# Tuning an antibody Fv against a Drexlerviridae tail assembly chaperone

The target is a tail assembly chaperone from Drexlerviridae, possibly a single domain of it.

Target sequence: MSKKFKITLGRLPDFKLPVSMTLQNGETGDMCFTVRHLKASELQEMMQQEKPVSDVEFIKTIASGWDLEEEFNDENIAELLSLFPMAAASMMEAYTAAMIGARAKN

Starting Fv (VH and VL, each numbered sequentially along its own chain): VH: EVQLVESGGGLVQPGGSLRLSCAASGFTVSMLSDHWVRQAPGKGLEWVASIRPSLGSTYYADSVKGRFTISADTSKNTAYLQMNSLRAEDTAVYYCARLYKIIPFSKLYWGQGTLVTVSS VL: DIQMTQSPSSLSASVGDRVTITCRASQSISNLLAWYQQKPGKAPKLLIYSTTSLQSGVPSRFSGSRSGTDFTLTISSLQPEDFATYYCQQSNSDSLTFGQGTKVEIK

In silico complex, binder last:
């Protein structure tokens, strides 16, 4: 059994988010982001924008780091997206599942 | 301002084909699912097709299944609707739309529409 | 597909009236419902997303609410520019479905 997190009011701790990436040959690779536990008001602020946020802006809003060798910064996020155009979409799906508590309990 | 631009509409005979395009400017579409919605003259809004951004899963209204195919090209920031075996009842303004969905929120961004007329 | 049953199909009201439009979903859609206004010859305009969130630039006389699978758009004091057709739309599923529309006529 995994350890329990004790609920506290305020900002919840950042957490690790595994995300699978698909290569153009159909093979998958994995990476892990360190992501913020955003409040509903913070997500609504992003949604209130007249334009959807870019993939880079989405990744920077949600994540504070990753497990890649490269530094977590704008240039390397853009490089990730050039290699894996679906990275932000994959991250968004994983983040949504994590935030609604879809993880297996057992 | 969101810039979704549909193209490829026009006049076509019954049984014919058209391919609609929906180009987005200024950002990647990988986070947003792509949708097509149509409105026949004097009628309401009718959902037509959807494609999920990461899995490529597609969904169709019963009225178009087997005849229409939705697709997306992430590198061109563009979605497509291939319409085959067109019928008179397919006459409508076709809107592309993009859905930004982050629970508990979702928001749909619309293009301006392109007219498809299916007539002898 | 999730069916959206919208009522009434049309209504007439005077400037200043409170107007209420209802959509019922055939199953739970959480709060993932939007309301649109459409004027003749124009694309739909987003009024409210996620049941209650007012889109930027939309007057505060527009509001949305939910009770179970019943969703309501309210215009607290109808204005002449509110003559239009209104649609609800769910985004809980990947099959985005719309209500049939409500035409609001100003007396």
């Amino acid at each position: 059994m995994s350890k329990k997190f004790k609920i506290t009011l305020g900002r919840l701790p950042d957490f690790k988010l595994p995300v699978s990436m698909t290569l153009q040959n159909g093979e998958t690779g994995d990476m892990c982001f360190t992501v913020r536990h955003l409040k509903a008001s913070e997500l609504q602020e992003m949604m209130q924008q007249e334009k959807p946020v870019s993939d880079v802006e989405f990744i920077k809003t949600i994540a504070s780091g990753w497990d890649l060798e490269e530094e977590f910064n704008d240039e390397n996020i853009a490089e990730l997206l050039s290699l894996f155009p679906m990275a932000a979409a994959s991250m968004m799906e994983a983040y949504t599942a994590a935030m609604i508590g879809a993880r297996a309990k057992n | 301002e969101v810039q979704l631009v549909e193209s490829g509409g026009g006049l076509v005979q019954p049984g014919g084909s058209l391919r609609l395009s929906c180009a987005a400017s200024g950002f990647t579409v990988s986070m947003l699912s792509d949708h097509w919605v149509r409105q026949a003259p004097g009628k309401g809004l009718e959902w037509v097709a959807s494609i999920r951004p990461s899995l490529g899963s597609t969904y169709y209204a019963d009225s178009v299944k087997g005849r229409f195919t939705i697709s997306a090209d992430t590198s061109k920031n563009t979605a497509y609707l291939q319409m085959n075996s067109l019928r008179a009842e397919d006459t409508a303004v076709y809107y592309c739309a993009r859905l930004y969905k982050i629970i508990p929120f979702s928001k749909l961004y619309w293009g301006q529409g392109t007219l498809v007329t299916v007539s002898s | 597909d999730i069916q959206m049953t919208q009522s009434p199909s049309s209504l007439s009201a005077s400037v200043g009236d409170r107007v209420t439009i209802t959509c019922r979903a055939s199953q739970s859609i959480s709060n993932l419902l939007a309301w649109y206004q459409q004027k003749p010859g124009k694309a739909p305009k987003l009024l409210i997303y996620s049941t209650t969130s007012l889109q930027s630039g939309v007057p505060s006389r527009f509001s949305g609410s939910r009770s179970g699978t019943d969703f309501t758009l309210t215009i607290s004091s109808l204005q002449p520019e509110d003559f239009a057709t209104y649609y609800c739309q769910q985004s809980n599923s990947d099959s985005l479905t719309f209500g049939q529309g409500t035409k609001v006529e100003i007396k």

Every structure and every change in binding described here is a computed prediction, with nothing measured in the lab.

## CDR-H3 and its neighbours

Round 1 tries VH Y100K/I103A/Y109K, which scores below the starting design, our first baseline. In that baseline, VH Tyr100 lies against target Met47, Pro52, Val53 and Met92, VH Ile103 against target Thr96 and Ile100, and VH Tyr109 against target Lys51 and Pro52. The variant cannot be placed reliably, plausibly because it gives up three largely nonpolar contacts at once.

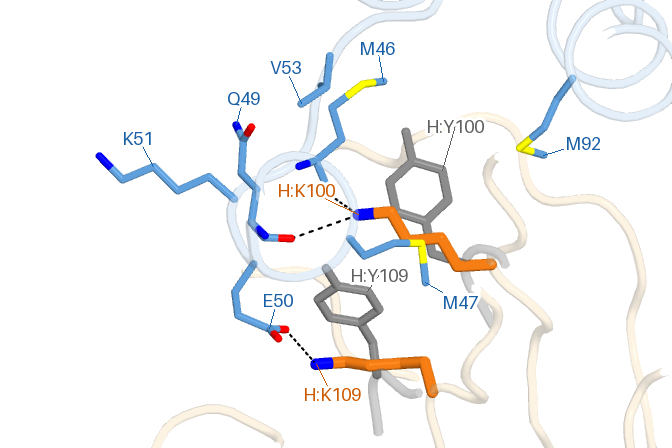
VH Y100K and Y109K near target Met47, Lys51 and Val53, with old side chains gray, new ones orange and target residues blue. Only one of the repeated predictions is pictured each time, with dashes for its possible hydrogen bonds; the description keeps to bonds found in a majority of the models.

Round 2 makes one swap, VH I102D, and the predicted effect is strongly negative. VH Ile102 sits among target Leu43, Phe58 and Met92, while the aspartate version has no dependable binding mode. The likely problem is the cost of stripping water from a carboxylate to put it in such greasy surroundings.

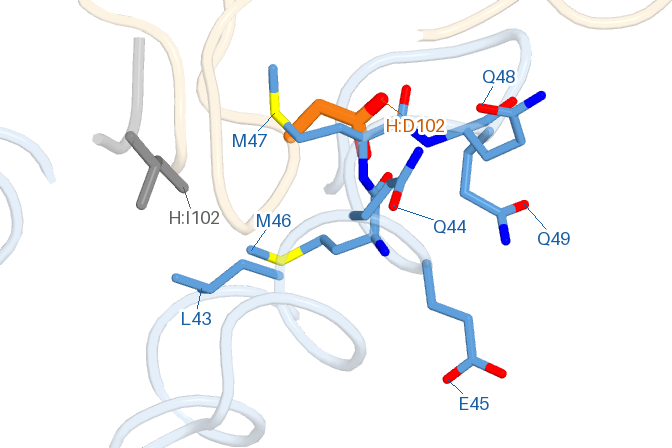
VH I102D laid onto the baseline pose, near target Leu43, Met46 and Met47.

With VH P53T/I103W/F105W in round 3, the score is essentially unchanged and the baseline stays. VH Trp103 keeps the contacts with target Thr96 and Ile100. VH Trp105 covers target Ala40, Leu43, Gln44 and Met47, as the phenylalanine does, and adds a hydrogen bond to the Ala40 backbone. In CDR-H2, VH Thr53 loses the proline's contact with target Ala89. Both CDR-H3 sites seem to have room for larger rings, though gains and losses may be cancelling.

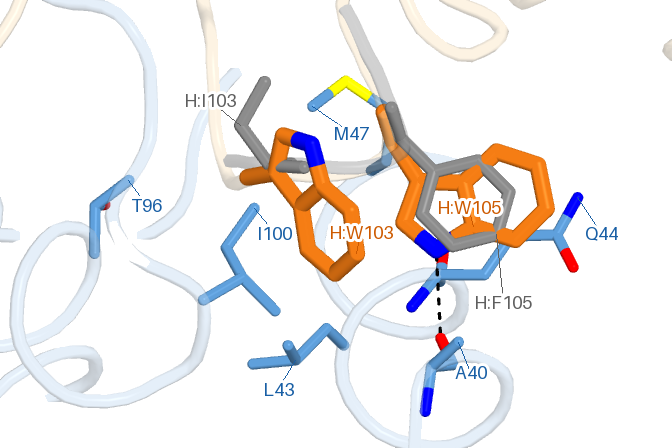
VH F105W and I103W with target Ala40, Leu43, Gln44, Met47, Thr96 and Ile100.

Round 4, VH K101S/S106N/Y109E, scores far below the baseline. VH Lys101 and Ser106 only graze target Met92 and Met47 respectively, so the obvious loss is the VH Tyr109 ring on target Lys51 and Pro52. With no trustworthy model of the complex, though, any of the three swaps could be responsible.

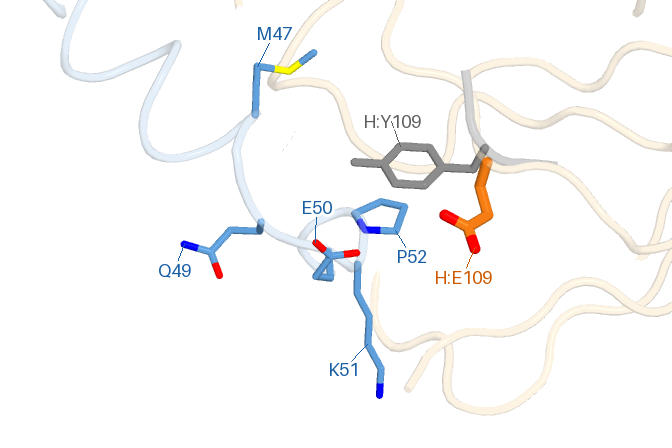
VH Y109E laid onto the baseline pose, beside target Glu50, Lys51 and Pro52.

VH S106R comes alone in round 5, and predicted affinity is much lower. The serine merely brushes target Met47, yet the arginine variant finds no convincing placement. Lost contacts do not explain this; perhaps a long, charged side chain crowds the site or changes the shape of the loop.

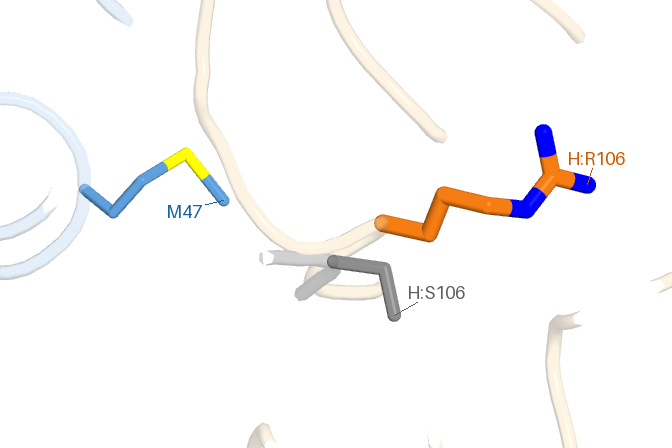
VH S106R laid onto the baseline pose, next to target Met47.

For round 6 the swaps are VH F27N/I102Y/Y109D, with a large negative predicted effect. They remove the VH Phe27 ring from target Pro52 and Ser54, remove the VH Tyr109 ring from the same proline, and put a bigger residue into the hydrophobic site around target Phe58. No reliable structure results, so crowding by VH Tyr102 is only one candidate cause.

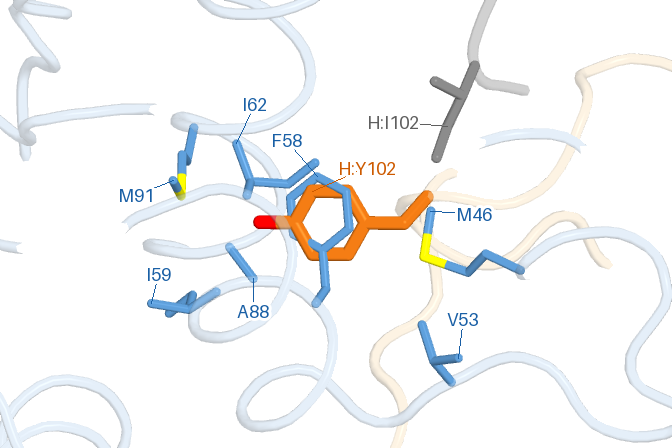
VH I102Y laid onto the baseline pose, among target Met46, Val53, Phe58 and Ala88.

Round 7 tests VH I103Y, which scores above the baseline. Where the isoleucine touches target Thr96 and Ile100, the tyrosine rests on Ile100 and Arg103 and also hydrogen bonds to that arginine. A longer, flat side chain with a polar tip appears to suit this mix of nonpolar and charged surface. The swap is carried forward into the new baseline.

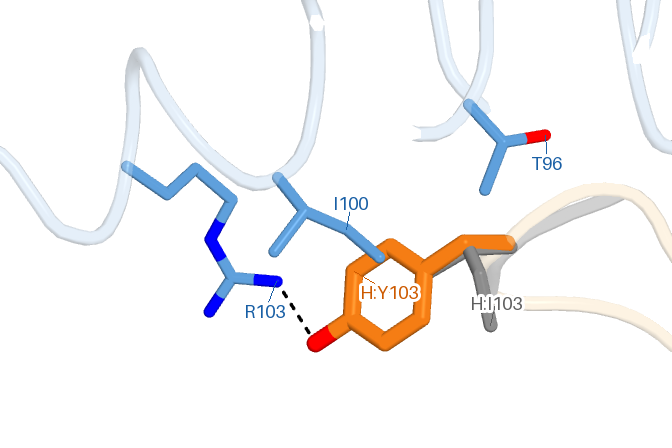
VH I103Y with target Thr96, Ile100 and Arg103.

## The target loop around Pro52 and the nearby CDRs

In round 8, VH Y109D with VL S56M gives lower predicted affinity. VH Asp109 still touches target Pro52, and VL Met56 only skims target Gln48 and Glu50. Elsewhere VH Val29 leaves the proline and VH Tyr100 leaves target Met92. A small carboxylate is probably a poor substitute for a ring here, although the VL swap may contribute.

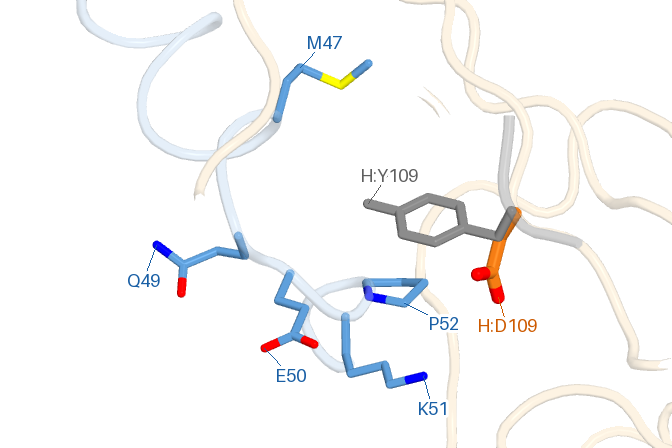
VH Y109D beside target Glu50, Lys51 and Pro52.

Round 9 changes that VH position alone, with Y109N, and the variant scores below the baseline. The asparagine has no lasting contact with the target, and the neighbouring contact of VH Val2 with target Lys51 goes too. A new salt bridge from VH Arg52 to target Glu93 does not make up the difference. Since asparagine is neutral, the result points to the missing ring as a cost in itself.

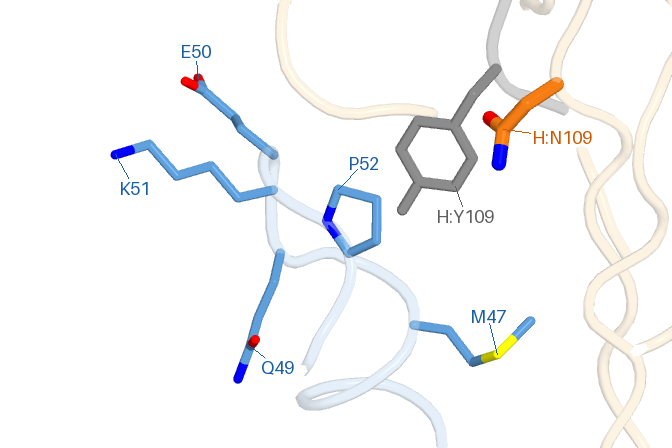
VH Y109N near target Gln49, Glu50, Lys51 and Pro52.

The predicted effect of VH S106T/Y109Q, in round 10, is negative. VH Thr106 hardly meets target Met47, much like the serine. VH Gln109 does reach target Pro52, but VH Val29 and Leu32 both slip off it. Touching the proline is apparently not enough, and the broad face of a tyrosine may help seat the surrounding residues. The threonine's share is unknown.

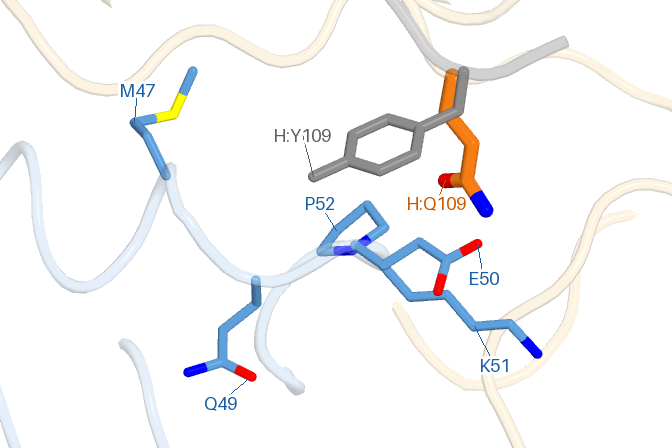
VH Y109Q alongside target Met47, Glu50 and Pro52.

Round 11 pairs VH L55F with VH S106V, and predicted affinity drops. Before and after, VH position 55 only glances off target Glu93 and VH position 106 off target Met47, so the added hydrophobic bulk buys no real interface. VH Phe105 loses target Ala40, which might reflect a shift in the loop, but the contacts explain little here.

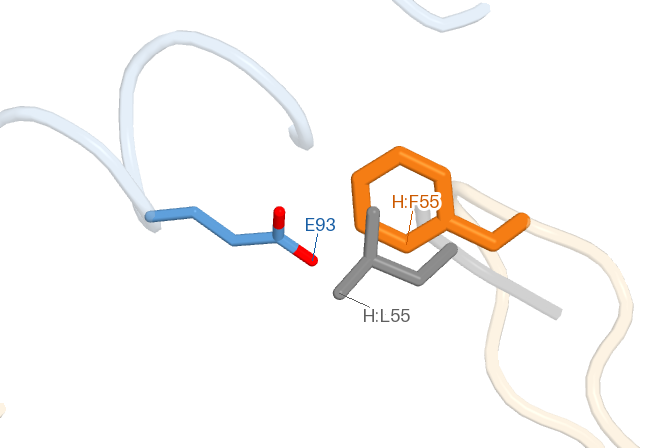
VH L55F next to target Glu93.

VH T28K/Y100I, round 12, scores well below the baseline and cannot be positioned with confidence. VH Thr28 has only marginal contact with target Ser54 and Asp55, whereas VH Tyr100 spans target Met47, Pro52, Val53 and Met92. Isoleucine is hydrophobic but may be too short to bridge those residues. The added lysine could also be at fault.

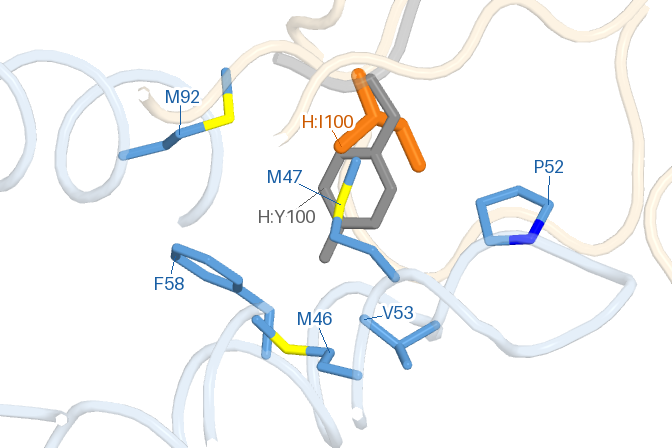
VH Y100I laid onto the baseline pose, among target Met47, Pro52, Val53 and Met92.

## The Gln44 helix and CDR-L2

Round 13 combines VH F27W/F105R with VL S56Y, and predicted affinity is far lower. VH Trp27 touches target Pro52 in place of Ser54, and VL Tyr56 picks up target Glu50. VH Arg105 hydrogen bonds to target Gln44 and keeps Met47, but abandons Ala40 and Leu43. VL Tyr49 and Leu54 also lose their hydrogen bonds to target Gln48. One reasonable reading is that a new polar bond cannot replace a ring lying across this helix, although no swap is isolated.

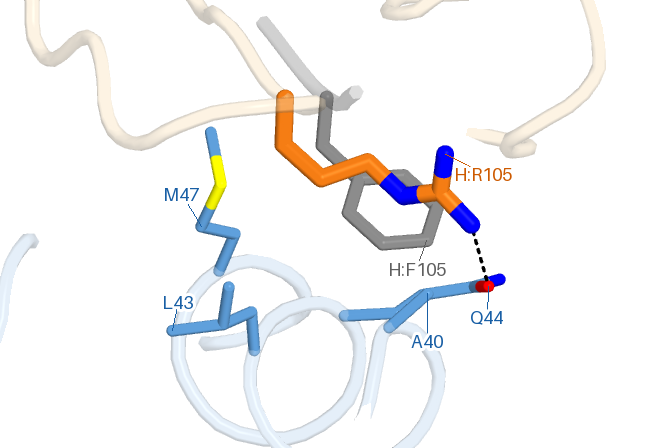
VH F105R against target Ala40, Leu43, Gln44 and Met47.

In round 14, VL S53G scores about level with the baseline and is not kept. The serine's hydrogen bond to target Gln44 disappears, leaving the glycine in faint contact. That bond seems to be worth little, as is common where water can serve as an alternative partner.

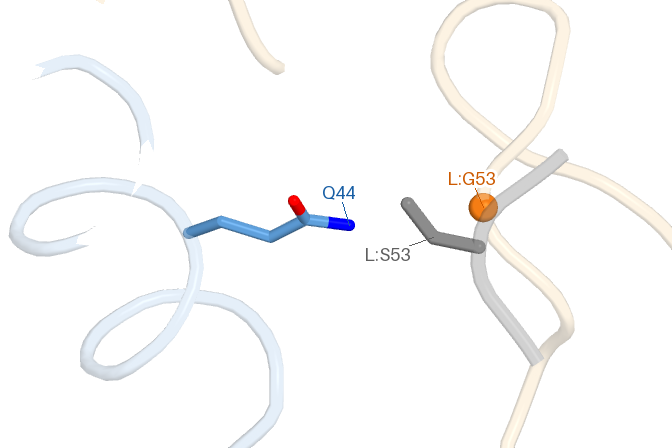
VL S53G beside target Gln44.

## CDR-H1 and CDR-H3 on either side of the target loop

Round 15 brings VH V29T/K107R and VL D94P, and the predicted effect is positive. VH Thr29 keeps the valine's contact with target Pro52 and adds a hydrogen bond to target Asp55, something a similar shape with a hydroxyl allows. VH Arg107 binds the backbone of target Met47 and Gln49, just as the lysine does. VL position 94 stays off the target either way. The new hydrogen bond is an appealing explanation, but credit belongs to the set, and all three swaps join the baseline.

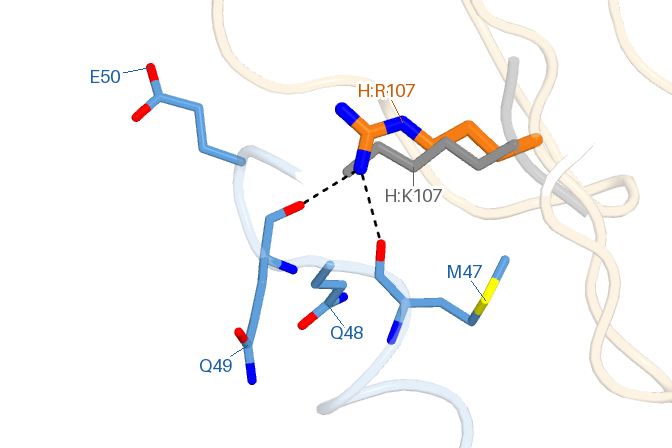
VH K107R with target Met47, Gln48, Gln49 and Glu50.

With VH T28D/P104L in round 16, predicted affinity is higher. VH Asp28 retains the threonine's contact with target Ser54 and its backbone hydrogen bond to target Asp55, and gains a salt bridge to target Lys51. VH Leu104 settles on target Ile100, whereas the proline only grazes target Leu43. CDR-H2 loses contact with target Ala89. The charge pair, the new hydrophobic contact or both could account for the gain, and both swaps are carried forward.

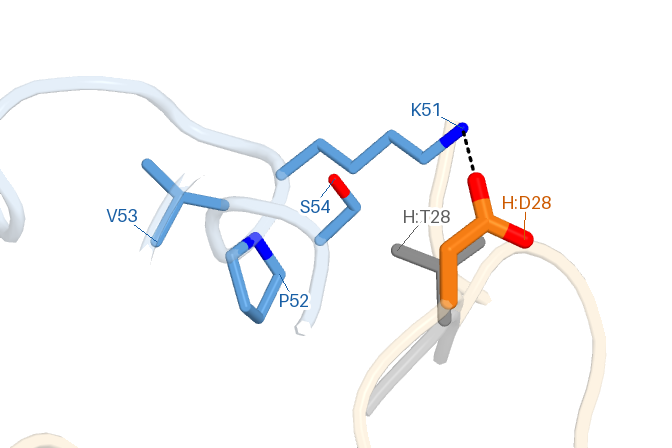
VH T28D near target Lys51, Pro52, Val53 and Ser54.

Round 17, VH F27W/S106N/R107G, scores far below that baseline, with no credible bound arrangement. By now VH Arg107 lies on target Met47, hydrogen bonds to the backbone of Met47 and Gln49, and forms a salt bridge with Glu50. Glycine has no side chain to offer and may loosen the loop. However, VH F27W, beside target Pro52, and VH S106N have each appeared in another large drop, so the cause remains open.

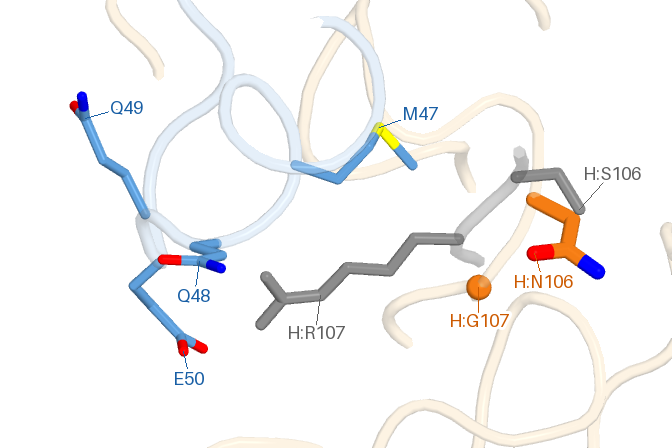
VH R107G and S106N laid onto the baseline pose, by target Met47, Gln49 and Glu50.

In round 18, VH Y100D/F105P/S106T has a sharply negative predicted effect. VH Tyr100 covers target Met47 and Pro52 and hydrogen bonds to the Val53 backbone, VH Phe105 covers target Ala40, Leu43, Gln44 and Met47, and VH Ser106 contributes little contact. The variant yields no dependable complex, most likely because both rings flanking the methionine are gone. Proline may also distort the loop.

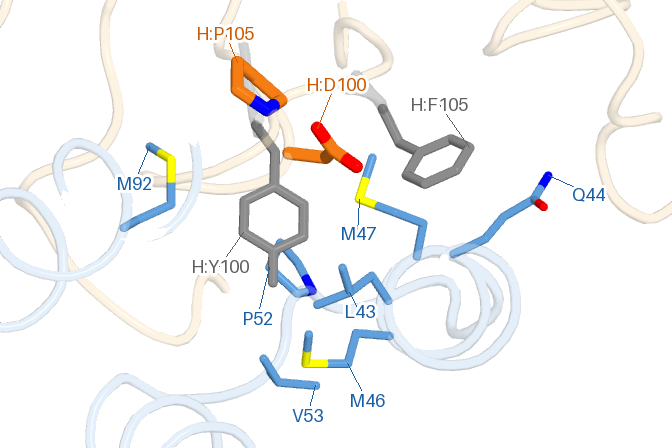
VH F105P and Y100D laid onto the baseline pose, around target Leu43, Met47 and Pro52.

## What this target wants from a binder

The best design overall comes from round 16 and carries VH T28D/V29T/I103Y/P104L/K107R with VL D94P. It scores far above the starting design, and its interface is predicted with confidence.

Its sequence: VH: EVQLVESGGGLVQPGGSLRLSCAASGFDTSMLSDHWVRQAPGKGLEWVASIRPSLGSTYYADSVKGRFTISADTSKNTAYLQMNSLRAEDTAVYYCARLYKIYLFSRLYWGQGTLVTVSS VL: DIQMTQSPSSLSASVGDRVTITCRASQSISNLLAWYQQKPGKAPKLLIYSTTSLQSGVPSRFSGSRSGTDFTLTISSLQPEDFATYYCQQSNSPSLTFGQGTKVEIK

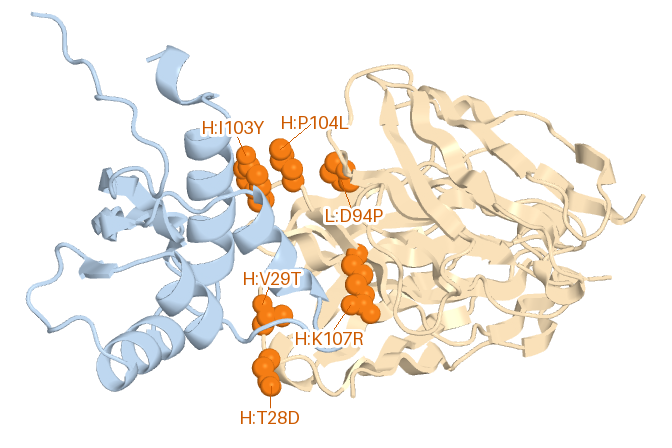
The whole final complex, with the target pale blue, the binder pale orange and side chains that differ from the start as orange spheres.

The predictions favor a hydrophobic core supplied mainly by CDR-H3. That means aromatic rings at VH 100 and 105 around target Met47, isoleucine at VH 102 against target Phe58, and tyrosine at VH 109 on target Pro52. VH Met31 and Phe27 add to this packing, though neither is tested alone.

At VH 103 they favor tyrosine, the only swap to improve the score by itself. In the best design it lies on target Leu43, Thr96 and Met99, so its value may go beyond the earlier bond to target Arg103. Next to it, VH Leu104 covers target Ile100.

Around the core, the favored polar residues have specific partners: VH Asp28 with target Lys51, VH Thr29 with target Asp55, and VH Arg107 with target Glu50 and the nearby backbone. These arrive in combinations, so their individual worth is uncertain. The hydrogen bond from VL Ser53 looks dispensable.

The predictions argue against charge in the hydrophobic core, against trading the CDR-H3 rings for smaller or polar side chains, and against enlarging VH Ser106. That serine makes almost no contact, yet every variant that replaces it scores lower.